The target is a transposase from Catenibacterium: MLNTFIREDSSIQYPRNELKVRLDLNKFAFTINEACMQRTDKIEKIKYLERRLIKEKISLSRKEENSNNSKKNQAKIQKILNKIDNIYSDYINKCIWEIVKSCPRCVVVEELKTANNITISRKNVEFKKKLKVKCRVYGIMLRLQ

The starting design is a 63-residue minibinder: GRAALNRANKEILMARLQTLISLWDELDRATADGDPDGIERAFDKIEEGYDNVREAEQAVANV

The predicted pose of the binder on its target:
């Protein structure tokens, strides 16, 4: 029975069917029960988009309000924000799938790192909301610490 | 007046946005150097940079 060799380190004493989860969206770092996965490719994509976003905001700041050129900057800013939003939402959806796919009995989410970047702050809320819904659907006990 | 205050606030915003770009560059260098402590410091500075930009954006919006 059972996959005792999967648990090679007998000093690990987590309750069966419980997942302890940490998420740091600033670093795209996701940990389930000490197994940490980081998407450094996502960090690089965000760096590129954030630099472009900042440059467009600087350019907008130099222009007359409601000019045709300021409207072009605003449109570019919105496109960049949408791309950033999609990267975080896609990542969040994949993290939630990783959490629920093994059908745990309980998920404990450790405190999410606070963020001054409003996009990340909103995505932390989105993560918790989406995870709550999935846990309810699958009958998983969820604890947010 | 208000026009002068708005221009001053926009100058502060532009300066803080430029600082934020340089902080992302600092992260790039720490990553390339394989410097874990430097990476952590750069992320911390970037967090402060976003807070500073948010403060400046609010000042421009309030004029």
């Amino acid at each position: 029975m059972l996959n005792t060799f999967i648990r090679e380190d007998s000093s690990i004493q987590y309750p069966r069917n419980e997942l302890k989860v940490r998420l740091d969206l600033n670093k795209f770092a996701f940990t389930i029960n000490e197994a940490c996965m980081q998407r450094t490719d996502k960090i690089e994509k965000i760096k590129y988009l954030e630099r472009r976003l900042i440059k467009e905001k600087i350019s907008l700041s130099r222009k007359e309000e409601n000019s045709n050129n300021s409207k072009k900057n605003q449109a570019k800013i919105q496109k960049i924000l949408n791309k950033i939003d999609n990267i975080y939402s896609d990542y969040i959806n994949k993290c939630i799938w990783e959490i629920v796919k093994s059908c745990p009995r309980c998920v404990v989410v450790e405190e999410l790192k606070t963020a001054n970047n409003i996009t990340i702050s909103r995505k932390n809320v989105e993560f918790k909301k989406k995870l709550k819904v999935k846990c309810r659907v699958y009958g998983i006990m969820l604890r947010l610490q | 007046g208000r026009a002068a205050l708005n221009r001053a606030n926009k100058e502060i915003l532009m300066a803080r946005l430029q600082t934020l770009i340089s902080l992302w560059d600092e992260l790039d260098r720490a990553t390339a150097d394989g410097d874990p402590d430097g990476i952590e410091r750069a992320f911390d500075k970037i967090e402060e940079g976003y807070d500073n930009v948010r403060e400046a954006e609010q000042a421009v919006a309030n004029v």

The site centres on a target helix where I54 and I58 lie among charged residues, including K47, E50, R51 and K57. Target loops around N26, E65 and N116 complete it. The binder lays its first helix along the target helix, while its second reaches the N26 and N116 loops. All structures and binding outcomes here are computational predictions, not measurements. Each mutant is built on the best design so far, called the template, and compared with it.

We begin with I21->W in the binder's first helix, where the isoleucine rests against target I54. The predicted interaction gains a great deal of strength over the starting design. Tryptophan keeps that contact and also reaches target R51, probably because its broad ring can cover both the isoleucine and the hydrocarbon part of the arginine. Elsewhere, binder Y50 gains a hydrogen bond to target N117. This mutant becomes the template.

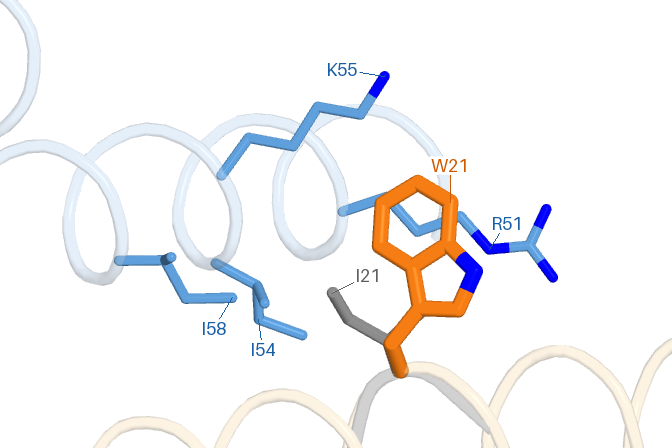
I21->W beside target R51, I54, K55 and I58, with the old side chain gray, the new one orange and target residues blue. These views use one predicted model apiece and draw its polar contacts as dashes; the description keeps to bonds found in a majority of the models.

The next mutant combines W21->L, W24->Y and D28->A. In the template, W21 covers target R51 and I54, W24 lies on target K47, E50 and R51, and D28 forms salt bridges with target K47 and R51 while sitting near target E44. Together, the mutations have essentially no effect on predicted binding, and the template stays. Leucine and tyrosine cover much the same surface, while alanine makes no lasting contact. Relief of the repulsion from E44 may offset the lost salt bridges, but the individual effects cannot be separated.

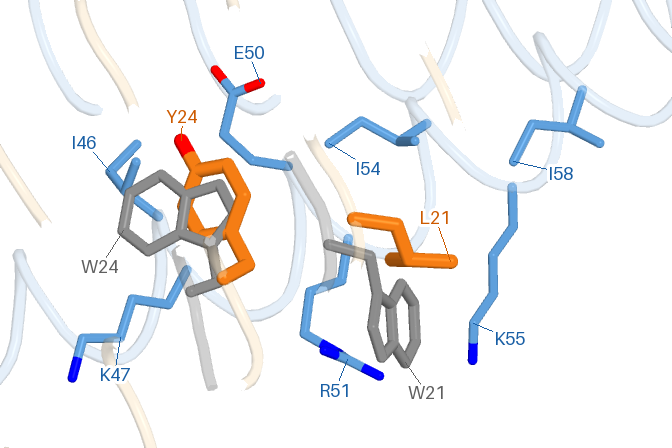
W24->Y and W21->L along the target helix, including K47, E50, R51, I54 and K55.

In the second helix, E40->R reverses the charge of a residue paired with target K27. Carrying this mutation, the modelled complex appears far less stable than the template. Arginine finds no steady partner, and the hydrogen bond from binder E47 to target N26 also disappears. The likely cause is that a positive charge now faces a lysine, turning attraction into repulsion.

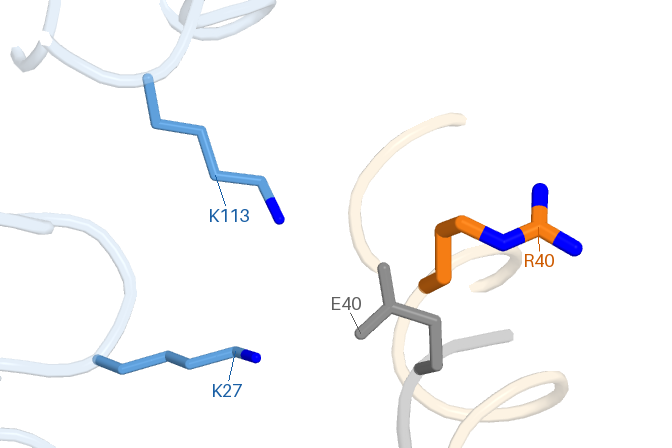
E40->R with target K27 and K113.

E47->Y changes a second-helix glutamate that hydrogen-bonds to target N26 and, through backbone atoms, to target N116. The computed interaction loses strength against the template. Tyrosine still bonds to N26 but lets go of N116, and binder Y50 loses its hold on target N116 and N117. The bulky ring seems to fit poorly beside this loop.

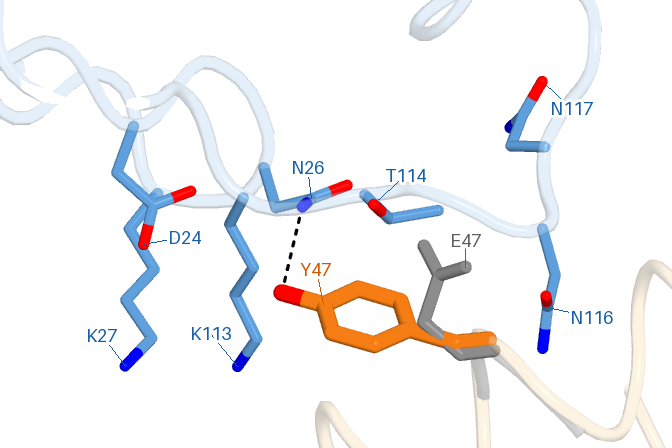
E47->Y among target residues including N26, K27, N116 and N117.

Near the start of the first helix, N6->K replaces an asparagine that has no stable contact with the target. The mutation improves predicted binding and is carried forward. Lysine reaches target E65, lying against it and forming a salt bridge. Its length and positive charge probably let it extend the interface to a partner that asparagine cannot use.

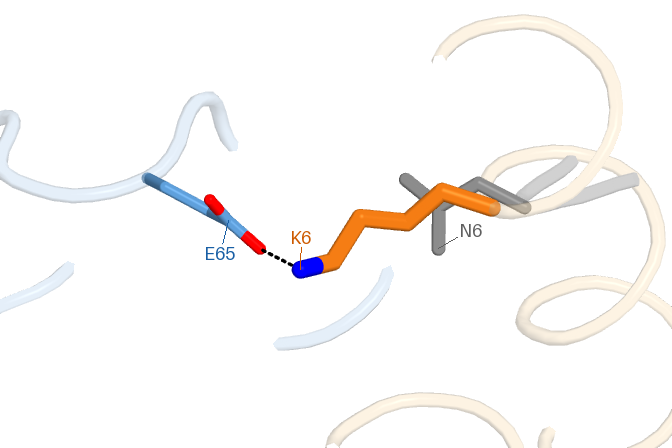
N6->K with target E65.

D51->K reverses a charge in the second helix, where the aspartate touches and hydrogen-bonds to target N116. With lysine here, the modelled complex appears more stable, and this mutant becomes the template. Lysine still touches N116 but without the hydrogen bond, and binder Y50 loses its bond to target N117. These contacts do not explain the gain.

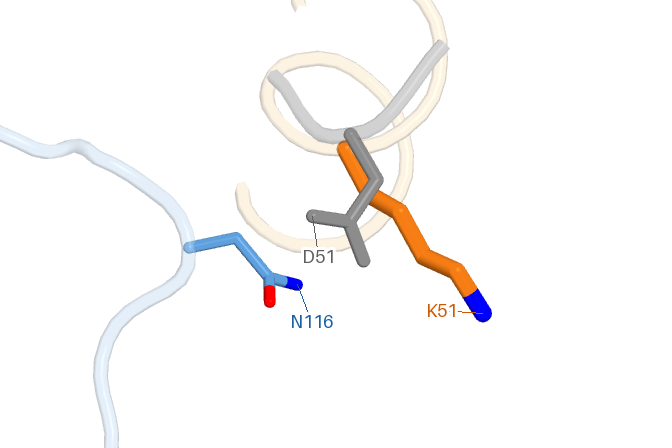
D51->K with target N116.

E47->Q removes the charge from the glutamate linking target N26 and N116 while preserving its shape. The predicted interaction keeps about the strength of the template, which is retained. Glutamine makes the same hydrogen bonds, suggesting that polarity matters more here than negative charge.

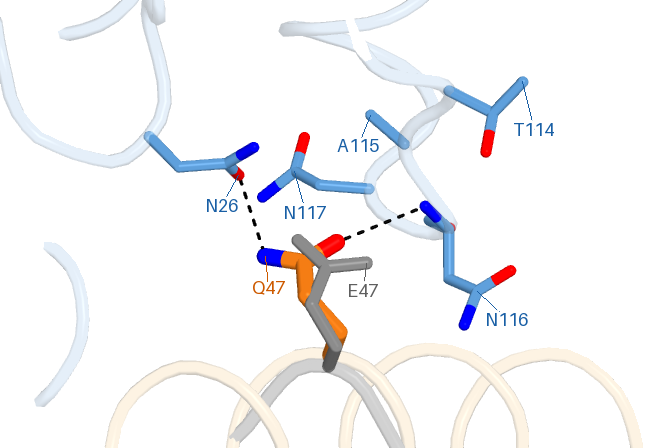
E47->Q with target N26 and the loop from T114 to N117.

E47->L puts a hydrocarbon side chain in place of that same link to target N26 and N116. The mutation is predicted to weaken binding. Leucine only leans on N26, the hydrogen bonds are gone, and binder Y50 slips off N116. Set beside glutamine, this suggests that the target's asparagines are better served by a polar neighbour.

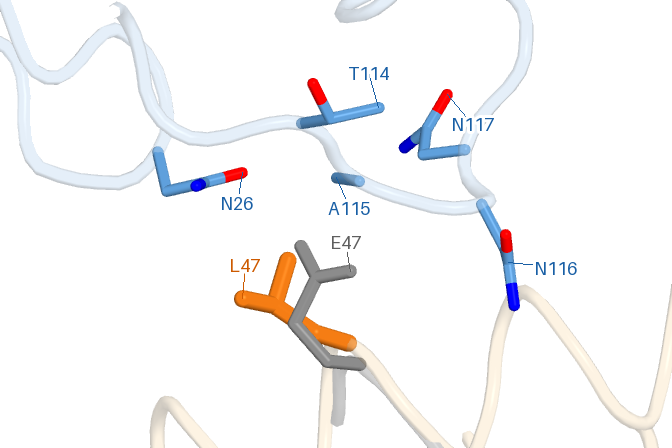
E47->L near target N26, A115, N116 and N117.

Back in the first helix, W24->Y comes with A32->D and D33->E. The tryptophan lies across target K47, E50 and R51, while the other two residues make no steady contact. Carrying all three mutations, the modelled complex appears as stable as the template, and none is kept. Tyrosine covers the same target residues plus I54, and the new acidic side chains find no partner. Position 24 seems to accept either aromatic ring.

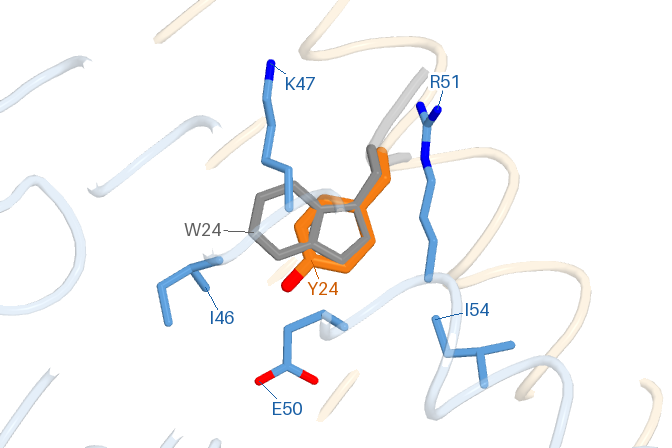
W24->Y against target I46, K47, E50, R51 and I54.

Another mutant joins W24->D, D25->W and E47->Q. These replace the ring over target K47, E50 and R51, a salt bridge to target R51, and the glutamate bonded to target N26 and N116. The computed interaction loses much of its strength against the template. The binder settles into a different pose, with its D24 beside target W97, K134 and Y138. Since E47->Q alone is tolerated, the first-helix mutations are the likelier cause, as they remove both aromatic packing and a charge pair from the middle of the site.

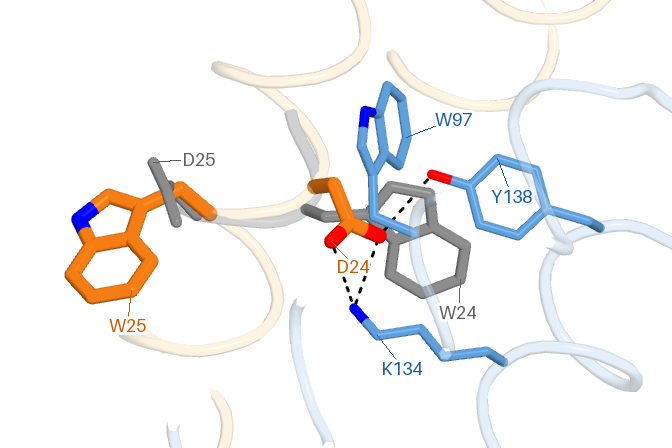
W24->D and D25->W with target W97, K134 and Y138, the template overlaid on the mutant's pose.

F43->Y adds a hydroxyl to a second-helix ring that sits against target K27 and I43. It has no appreciable effect on predicted binding, so phenylalanine stays. Tyrosine keeps target K27 and trades I43 for N26. The ring probably does the useful work, with little added by the hydroxyl.

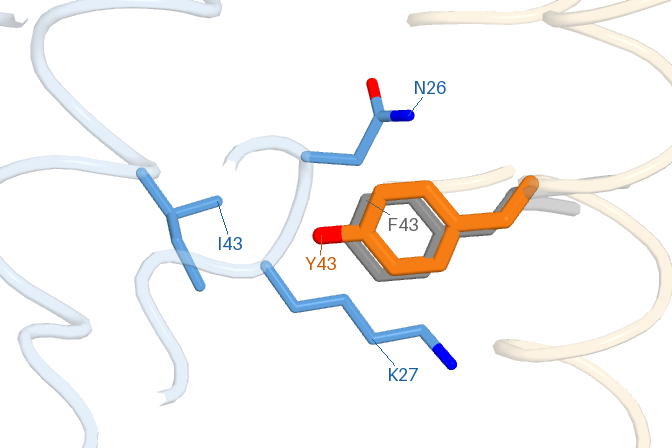
F43->Y with target N26, K27 and I43.

T31->E, E47->N and Y50->L alter both helices at once. In the template, T31 has no steady partner, E47 bonds to target N26 and N116, and Y50 hydrogen-bonds to target E50 while touching target N116 and N117. With these mutations, the modelled complex appears more stable, and all three enter the template. Binder E31 forms a salt bridge with target K47, despite the like charge of target E44 nearby. Binder N47 hydrogen-bonds to target N26 and N117, whereas L50 only grazes the target. Binder E40 also gains a salt bridge to target K113. The new polar contacts may outweigh those lost with tyrosine, but no single mutation can take the credit.

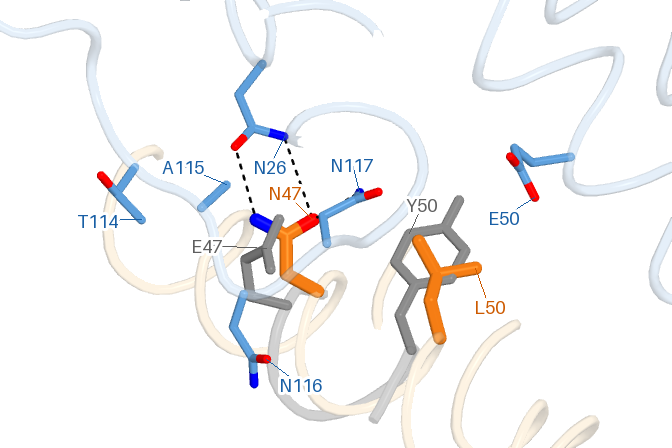
E47->N and Y50->L with target N26, E50 and the loop from T114 to N117.

R54->S shortens a second-helix arginine that rests on target I118. The predicted interaction roughly keeps its strength, and the template is unchanged. Serine makes no lasting contact with the target, so the contact with I118 probably contributes little.

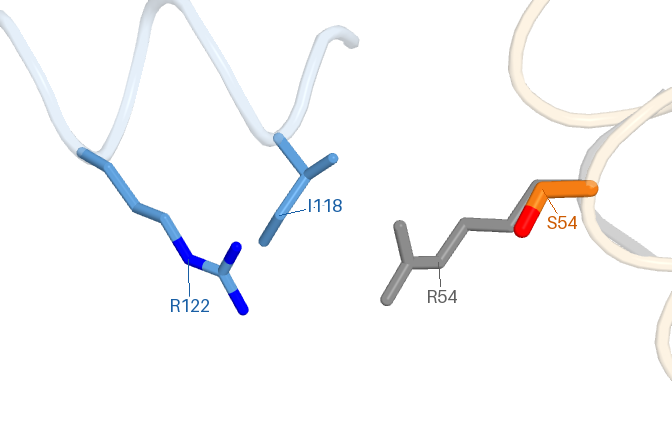
R54->S with target I118 and R122.

N47->L exchanges the asparagine bonded to target N26 and N117 for a nonpolar residue of similar size. The mutation sharply weakens predicted binding. Leucine touches only N26, and binder E48 also loses a hydrogen bond to target N116. Leucine has now fared poorly here in two backgrounds, plausibly because it crowds polar groups without offering them a bonding partner.

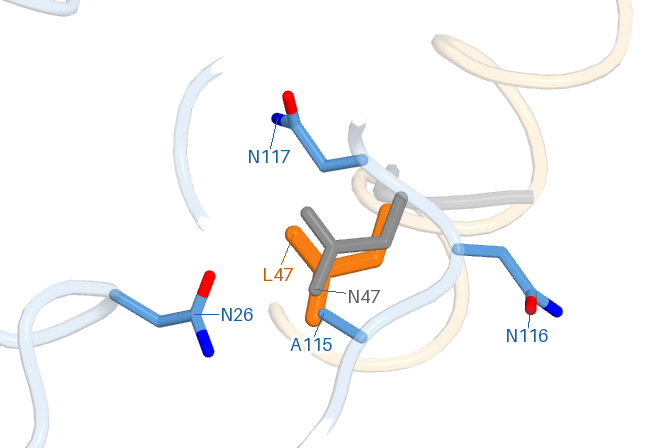
N47->L beside target N26, A115, N116 and N117.

N47->S replaces the same partner of target N26 and N117 with a smaller side chain bearing a hydroxyl. Carrying serine, the modelled complex appears about as stable as the template, which keeps its asparagine. Serine nestles against target N116 and N117 without reproducing the hydrogen bonds. Those exact bonds therefore seem dispensable: the tolerated residues here are all polar and stay in touch with that loop, whereas leucine and tyrosine lose it.

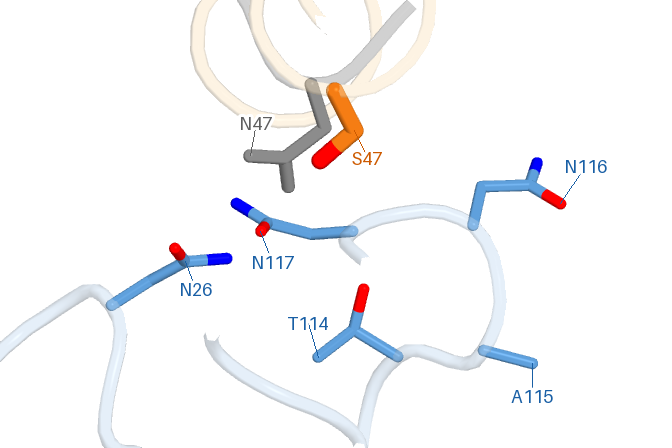
N47->S with target N26 and residues T114 to N117.

K10->M, F43->S and L50->F are made together. Binder K10 only brushes target S61 and K63, F43 sits against target N26 and K27, and L50 lightly touches target E50 and N117. The computed interaction is far weaker than the template's. Methionine meets target S61 and the new phenylalanine meets target E50 and I54, but serine loses contact. The salt bridges from binder E40 to target K27 and from binder D25 to target R51 also vanish. Losing the ring at position 43 is a plausible cause, though this mutant does not isolate it.

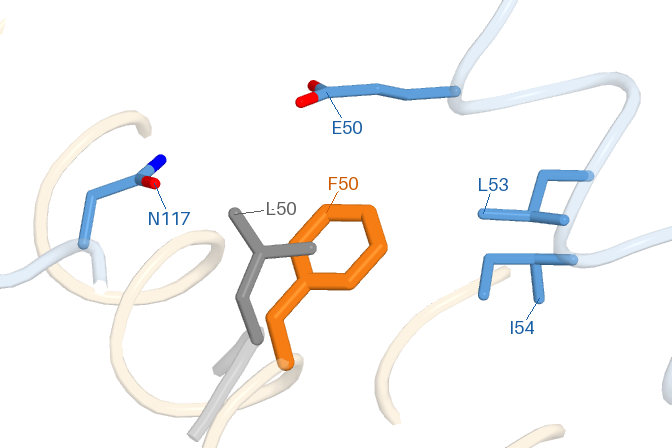
L50->F with target E50, L53, I54 and N117.

L13->T changes a first-helix leucine that makes only glancing contact with target S61. The mutation is predicted to weaken binding greatly. Threonine has no steady target contact, and the distant salt bridge between binder E40 and target K113 is lost. The local contacts do not explain so large an effect. Threonine branches close to the backbone and suits helices less well than leucine, so it may disturb the binder's own structure.

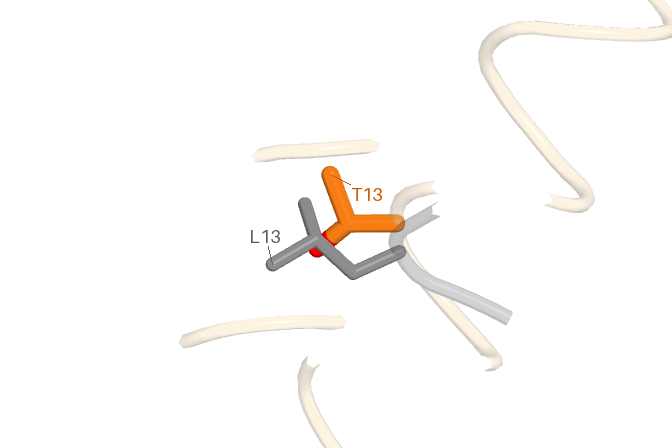
L13->T with the template overlaid on the mutant's pose and no target residue near enough to draw.

The best design overall carries N6->K, I21->W, T31->E, E47->N, Y50->L and D51->K. It is predicted to bind far better than the starting design, and its interface is modelled with confidence.

Its sequence is: GRAALKRANKEILMARLQTLWSLWDELDRAEADGDPDGIERAFDKINEGLKNVREAEQAVANV

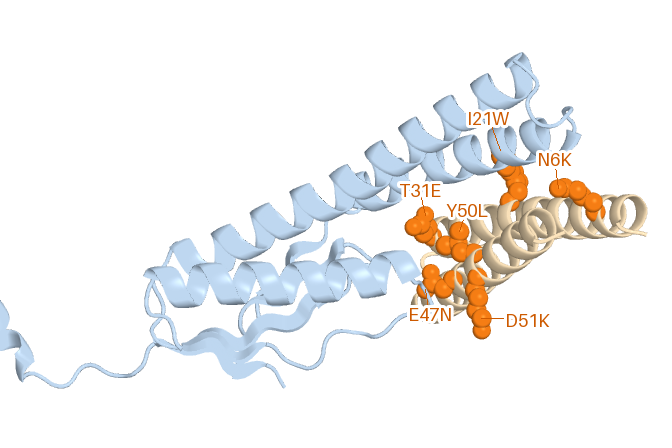
The whole final complex, with the target pale blue, the binder pale orange and the side chains that differ from the start as orange spheres.

For this target, the predictions favor a hydrophobic strip surrounded by complementary charges. Binder L17, L20 and W21 cover the patch around target I54, with tryptophan clearly preferred to isoleucine at 21, although leucine is tolerated in one combination. An aromatic ring at binder position 24 lies over target K47 and E50, and another at 43 lies on target K27. Among the charges, the best supported are an acid at binder position 40, facing target K27 and K113, and a lysine at 6, facing target E65. Binder D25, D28 and E31 pair with target K47 or R51, though their separate worth is untested. Lysine is favored over aspartate at binder position 51 for unclear reasons, and position 47 does best with a modestly sized polar side chain.

The predictions argue against leucine or tyrosine at binder position 47, a positive charge at 40 and threonine in place of L13. Less certainly, because the evidence comes from combined mutations, they also argue against removing the rings at 24 and 43.